Mutating a nanobody against the phosphocarrier protein HPr

The starting design was a 118-residue nanobody, with all three CDRs set against a largely helical face of HPr from an unclassified Candidatus Omnitrophota bacterium. All structures were computed, and every effect on binding is a call made from those models, with nothing measured.

Target sequence, possibly a single domain of the protein: MDSSTLVGMVVEHAETTQAKRSITVPCRLGMHLRVAALVVTMARNFQSDIQLCSNRLCVSAKSMLGMLELAAVRGKRLSLVARGADADRAVQVIADLFESKDVLCKGELTDEEVVDGHA

Starting nanobody: QVKLEESGGGLVQAGGSLRLSCAASGRTFGIIRMGWFRQTPGKERELVAAIDILDGDTHYADSVKGRFTISRDNAKSTVYLQMNSLKPEDTAVYYCAAKEIKSTYSYWGPGTQVTVSS

Predicted starting complex, target first:
């Protein structure tokens, strides 16, 4: 079952690089248009295939449509997976981006700046 | 490894203009901000201008706002500093610098001298 199912993937070789890391969506407004665009822009710098997975839904981090289809909200845990020659570096850089709220969520109102009646 | 190299420095009279260029080479894919610092004799190095690589936002020291413009070409390999209305106090060694996510500026060019005479 395993030999032909991996033909289209580089993982068939013993030295195929794969990297995986858990990340959490940090932005108050979730994975909206600007956040998705920043992730896509960074991800496209890498040769590796890069995915973000929410439960069973996996999307390419290089696809704007895919990123928006995740509909990930603040605090949602996602699995970041990369496969390719630069997979380790890709996972590190993108995980660091998700950990850098001041970069990824720039321009959002803070919780202290939000005026609402939702209690 | 990222390598930065400045060009365009020199001697100019007050009120004149110069354009500095910074060419970046190597593994640049982790860089999120590039900028220009300057250092005058007897003072600490100070940020002059920076540009965020992901969204193009620019940042300026108050002392150069309205006179200096940072920009980047679409190929993402070169950052420019257009310096207009130069003053003698702009005289300094100008350094191109770049930073990765979650780090300080860790890549630096060798610097280029800008001298503004009165």
């Amino acid at each position: 079952m395993d030999s032909s199912t991996l033909v289209g993937m580089v993982v068939e070789h013993a030295e195929t690089t794969q990297a995986k890391r858990s990340i959490t969506v940090p932005c108050r407004l979730g994975m909206h248009l600007r956040v998705a665009a920043l992730v896509v822009t960074m991800a496209r710098n890498f040769q590796s295939d890069i995915q973000l997975c929410s439960n069973r839904l996996c999307v390419s981090a290089k696809s704007m449509l895919g990123m928006l289809e995740l509909a990930a909200v603040r605090g949602k845990r996602l699995s970041l997976v990369a496969r390719g020659a630069d997979a380790d570096r890709a996972v590190q850089v993108i995980a660091d981006l998700f950990e850098s709220k001041d970069v990824l969520c720039k321009g959002e109102l803070t919780d202290e700046e939000v005026v609402d009646g939702h209690a | 490894q990222v390598k930065l190299e400045e060009s365009g420095g020199g001697l100019v009279q007050a009120g004149g203009s110069l354009r500095l260029s910074c060419a970046a080479s190597g593994r640049t894919f982790g860089i999120i901000r590039m900028g220009w610092f300057r250092q005058t004799p007897g003072k600490e190095r100070e940020l002059v201008a920076a540009i965020d690589i992901l969204d193009g936002d620019t940042h300026y020291a108050d002392s150069v706002k309205g006179r200096f413009t940072i920009s980047r070409d679409n190929a993402k390999s070169t950052v420019y500093l257009q310096m207009n209305s130069l003053k003698p106090e702009d005289t300094a060694v100008y350094y191109c610098a770049a930073k990765e996510i979650k780090s300080t500026y860790s890549y630096w060019g060798p610097g280029t001298q800008v001298t503004v005479s009165s």

Numbering is sequential along each chain, with no antibody scheme. In CDR1, F29 lay against the target's N45, F46 and R89. In CDR2, L54 rested on the target's M42, while D52, D55 and D57 formed salt bridges with its K106, and D55 also reached its R34. In CDR3, E100 paired with the target's R89, I101 sat on its D96 and L97, and K102 bridged to its D96 and E99. Each mutant was compared with its parent, the best design up to that point.

With I32V in CDR1, predicted binding stayed about level. Isoleucine had only grazed the target's M42 and V103, and the shorter valine still grazed M42, so there was probably little to lose. The parent was kept.

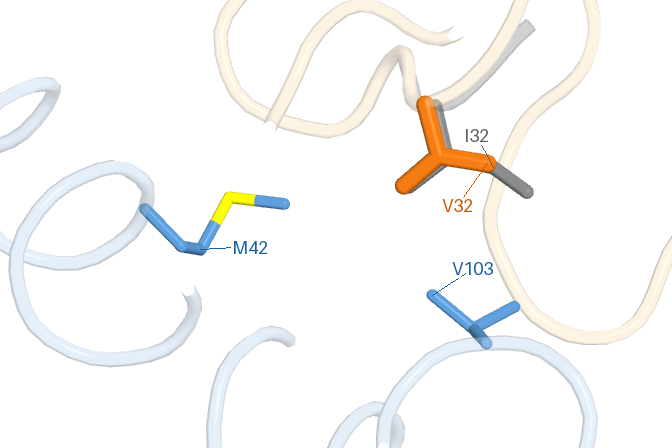
I32V near the target's M42 and V103, with the old side chain gray, the new one orange and target residues blue. In every panel, a dashed line is a polar contact in that particular model; only those that persist from model to model count as bonds in the text.

F29A left the nanobody a stronger predicted binder. Alanine gave up the ring's contact with the target's R89, but stayed against N45 and F46 and gained a backbone hydrogen bond to N45. Removing the ring may have let the loop settle closer. This mutant became the parent.

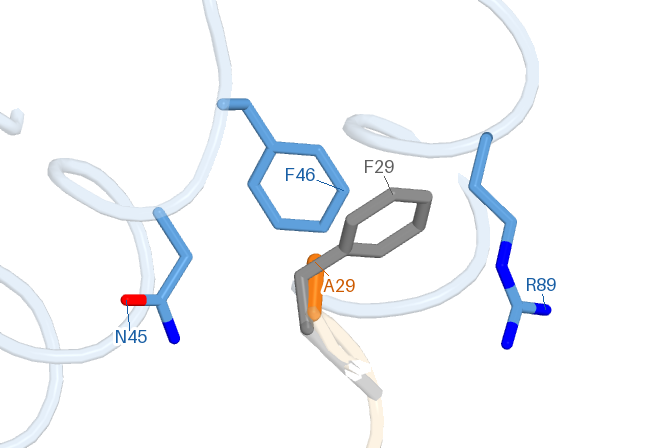
F29A beside the target's N45, F46 and R89.

A29S, L54Q and E100Y together were predicted to destabilize the complex severely. The model could not place this mutant reliably, so its contacts are unknown. The mutations made L54, which in the parent lay on the target's T41 and M42, polar and removed the charge facing R89, but neither can be singled out. All three were dropped.

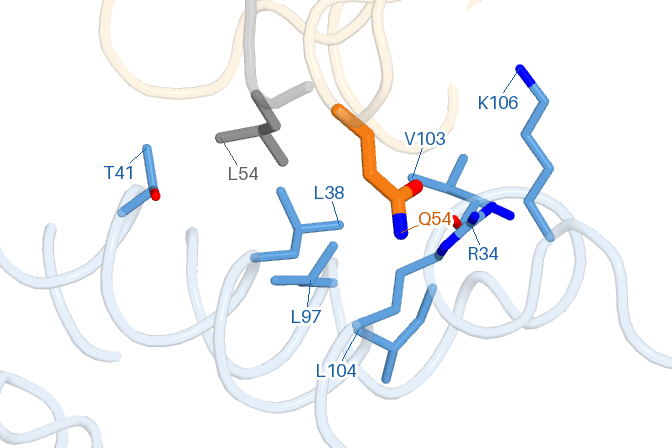
L54Q with nearby target residues including L38, T41 and L97.

Computed binding rose with R27D, I32Y and M34V, all in CDR1. R27 had no lasting contact, whereas aspartate formed a salt bridge with the target's R89, a natural partner for an acid. Y32 rested on the target's V103, which isoleucine had only brushed, and neither residue at 34 engaged the target. The gain belonged to the set, and all three were carried forward.

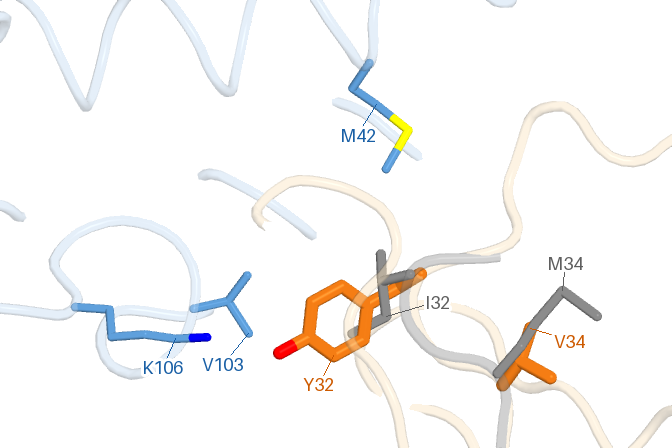
I32Y and M34V with the target's M42, V103 and K106.

A29Y made for a weaker binder in the model and was discarded. Tyrosine kept alanine's backbone hydrogen bond to the target's N45 and its contacts with N45 and F46, so those don't explain the loss. Taken with F29A, it suggests that an aromatic ring fits poorly here.

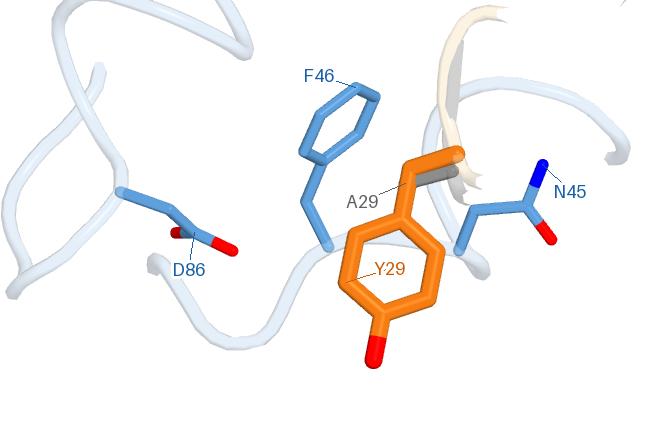
A29Y near the target's N45, F46 and D86.

The combination of D27G, L54T and E100D greatly destabilized the modelled complex. Glycine and the shorter acid both lost the salt bridge to the target's R89, and threonine kept M42 but lost T41. The binder's A29 also lost its hydrogen bond to N45, and D55 its bridge to R34. With every CDR affected, blame could not be assigned, and the parent stayed.

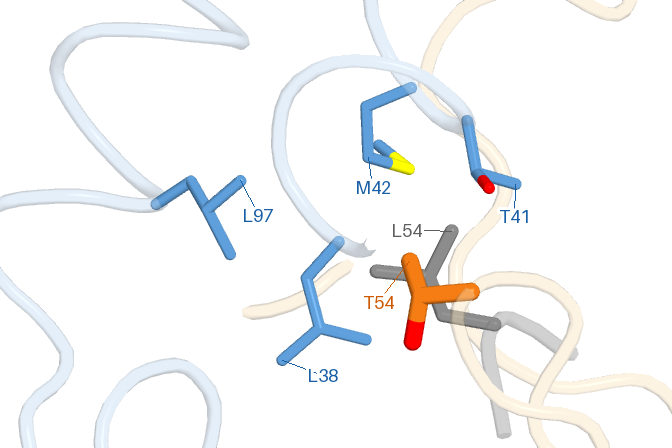
L54T among the target's L38, T41, M42 and L97.

Given L54V, D55Q and Y107D, expected binding dropped. Valine still lay on the target's T41 and M42 and added L38. Glutamine also leaned on L38, but gave up aspartate's salt bridges to R34 and K106, while position 107 had no steady contact either way. The lost charge pairing is a plausible cause, though it was not isolated. None was kept.

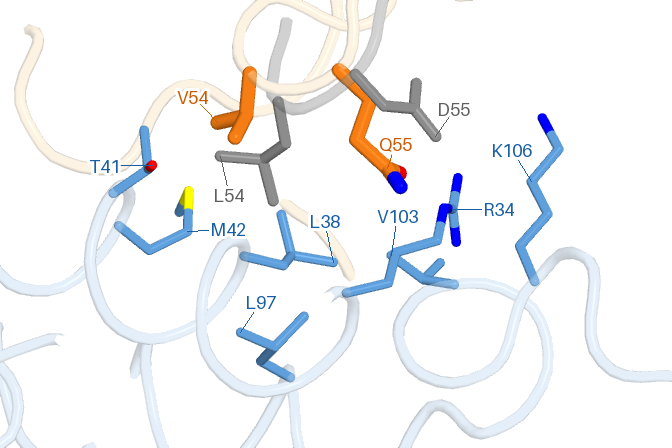
L54V and D55Q with target residues including R34, L38, T41, M42 and K106.

G30M in CDR1 left a much weaker predicted binder and was set aside. Glycine had skimmed the target's F46, R89 and V93. Methionine pressed against R89 and V93, while the binder's L54 came away from T41. A long side chain in so close a spot may have propped the surfaces apart, or the loop may need glycine's flexibility.

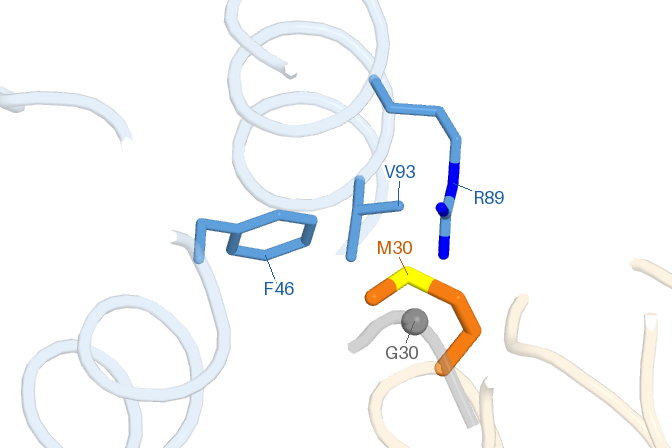
G30M facing the target's F46, R89 and V93.

D52N left the computed stability of the complex essentially unchanged. The neutral amide lost the salt bridge to the target's K106, and the binder's D55 picked up contact with L38. Since D55 and D57 still paired with that lysine, D52's charge was probably redundant. The parent retained aspartate.

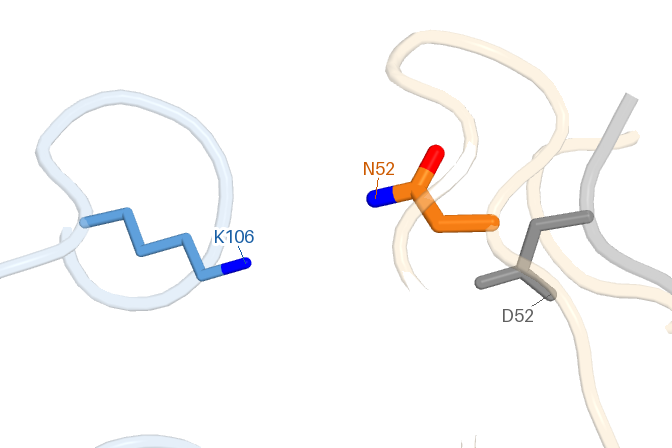
D52N next to the target's K106.

Predicted binding fell with E100R, which was not kept. A salt bridge to the target's R89 gave way to one positive charge close to another, and the binder's A29 lost its hydrogen bond to N45. Repulsion is the likely explanation.

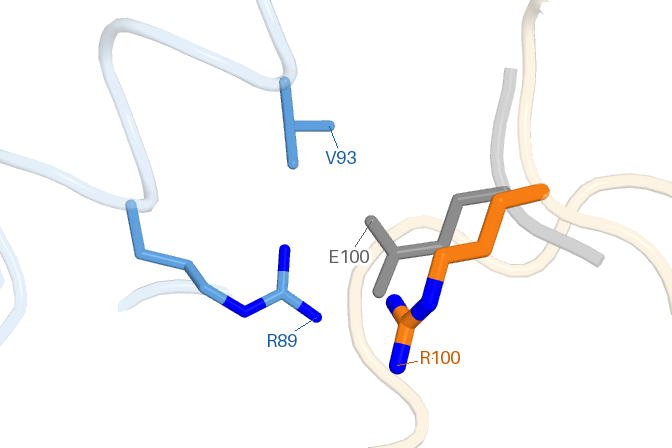
E100R with the target's R89 and V93.

E100Q also gave a weaker binder in the model and was dropped. Glutamine is about the size of glutamate and still hydrogen-bonded to the target's R89, but could form no salt bridge. That points to the negative charge itself being useful here.

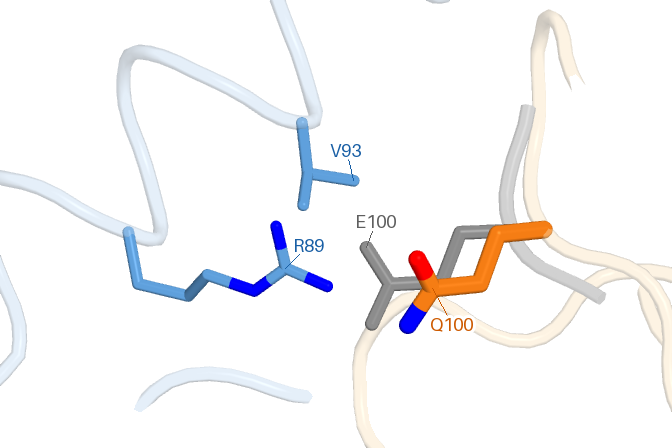
E100Q with the target's R89 and V93.

A29E had no clear effect on the predicted stability of the complex, so alanine stayed. Glutamate preserved the backbone hydrogen bond to the target's N45 and the contacts with N45 and F46. The binder's D27 lost its bridge to R89 at no evident net cost, which cautions against leaning too hard on that pair.

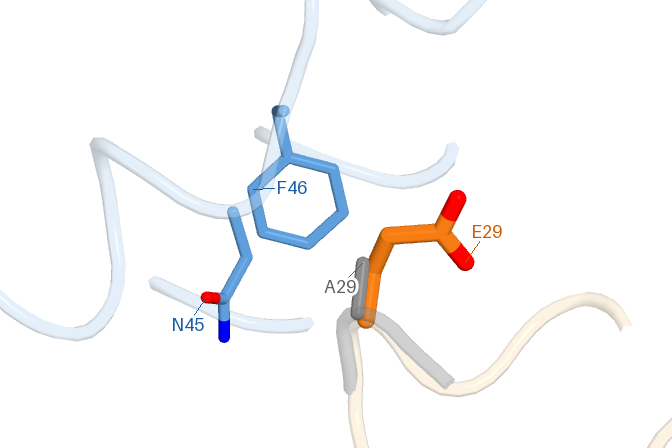
A29E against the target's N45 and F46.

With the reversion Y32I, computed binding held roughly level. Tyrosine's firmer contact with the target's V103 went back to a light touch on M42 and V103. The earlier CDR1 gain therefore probably owed more to R27D, M34V or both. Tyrosine remained in the parent.

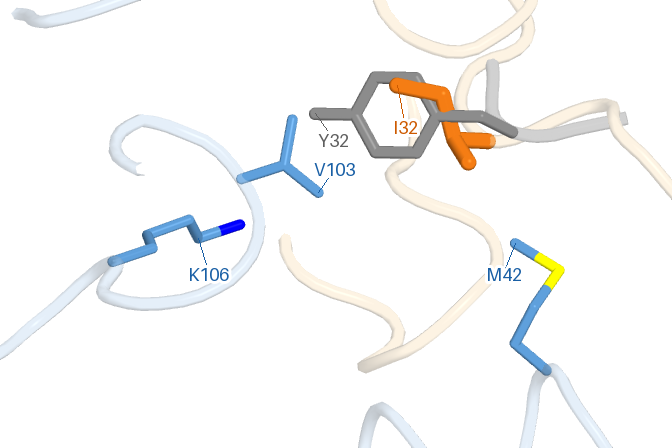
Y32I near the target's M42, V103 and K106.

I53L in CDR2 left the nanobody a stronger predicted binder and was carried forward. Isoleucine had made no steady contact, and leucine only just reached the target's T41, which hardly explains the gain. Moving the branch away from the backbone may have eased the loop's shape.

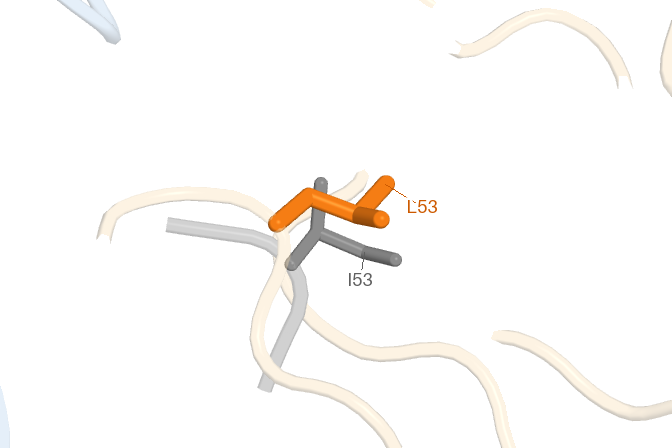
I53L, with no target residue close enough to be drawn.

D55F, I101T and K102R were predicted to destabilize the complex badly and were discarded. Phenylalanine traded the salt bridges to the target's R34 and K106 for contact with R34, A37 and L38, and the binder's L54 also met L38. Threonine left the target's D96 and L97 for V103, and the binder's E100 ended up near the like-charged D96. Arginine kept lysine's bridges to D96 and E99, making the other mutations likelier culprits.

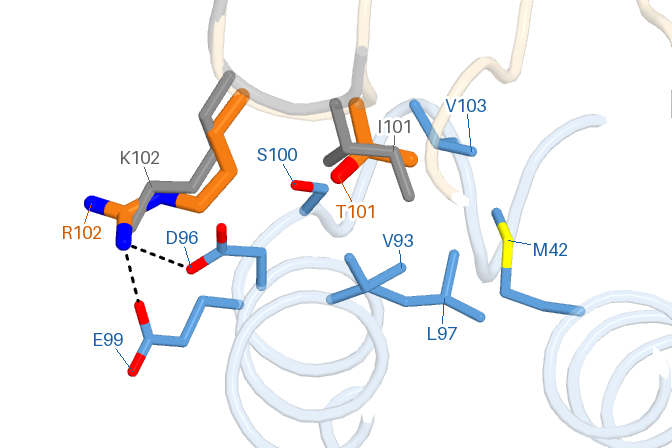
K102R and I101T with target residues including D96, L97, E99 and V103.

Modelled binding dropped with A29D, so the parent stood. Aspartate kept the hydrogen bond and contacts at the target's N45 and F46, but put its charge near the target's D86. That repulsion may be the cost, one the longer glutamate apparently avoided.

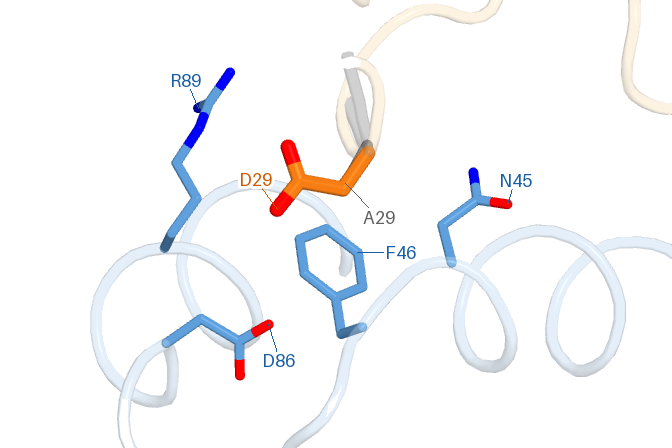
A29D with the target's N45, F46, D86 and R89.

L54Y made a far weaker predicted binder and was not kept. Tyrosine held the target's T41 and M42, added L38 and hydrogen-bonded to N45, while the binder's I101 gained M42. These extra contacts don't account for the loss, though the ring may have been too bulky to sit comfortably against the helix.

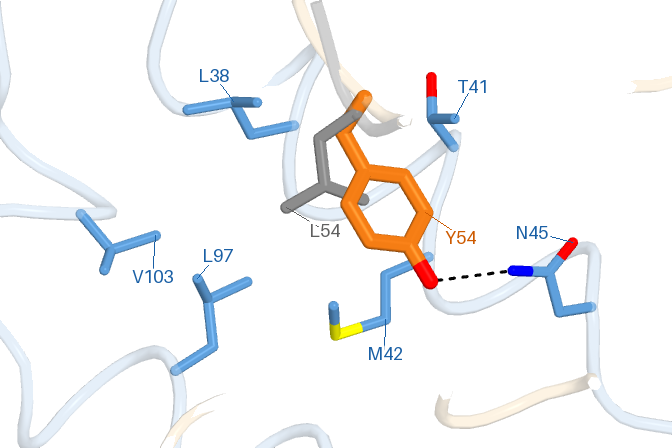
L54Y with target residues including L38, T41, M42 and N45.

A29L, D52T and I101F together strongly destabilized the computed complex. Leucine stayed on the target's N45 and F46 without the backbone hydrogen bond, threonine lost K106, and phenylalanine spread beyond D96 and L97 onto M42, S100 and V103. The nanobody shifted: its R33 paired with the target's D116, its L54 met L38, and its D55 let go of K106. Added bulk may have forced the move, but no mutation was isolated and none was kept.

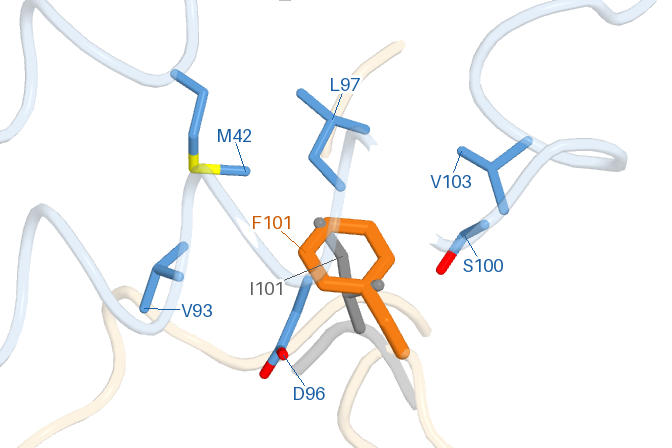
I101F with target residues including M42, D96, L97, S100 and V103.

The best design overall carried R27D, F29A, I32Y, M34V and I53L. It was predicted to bind far better than the start, with a confidently modelled interface.

Final nanobody: QVKLEESGGGLVQAGGSLRLSCAASGDTAGIYRVGWFRQTPGKERELVAAIDLLDGDTHYADSVKGRFTISRDNAKSTVYLQMNSLKPEDTAVYYCAAKEIKSTYSYWGPGTQVTVSS

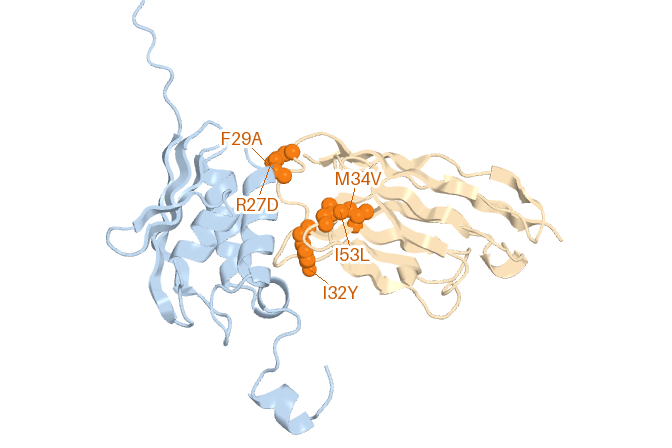
The final complex, with the target pale blue, the binder pale orange and side chains that differ from the start as orange spheres.

For this target, the predictions favored charge pairing around modestly sized nonpolar side chains. The clearest charge preference was binder glutamate at 100 facing the target's R89, with D27 as less certain support. The favored design also kept D55 toward the target's R34 and K106, D57 toward K106, and a base at 102 toward D96 and E99, though none was tested alone. For packing, it used alanine at 29 against the target's N45 and F46, glycine at 30, leucine at 53, leucine at 54 on T41 and M42, and isoleucine at 101 on D96 and L97. Binder positions 32 and 52 tolerated the single changes tried. The predictions argued against aromatics or aspartate at 29, methionine at 30, tyrosine at 54, and neutralizing or reversing the charge at 100, even where the new side chain touched more of the target.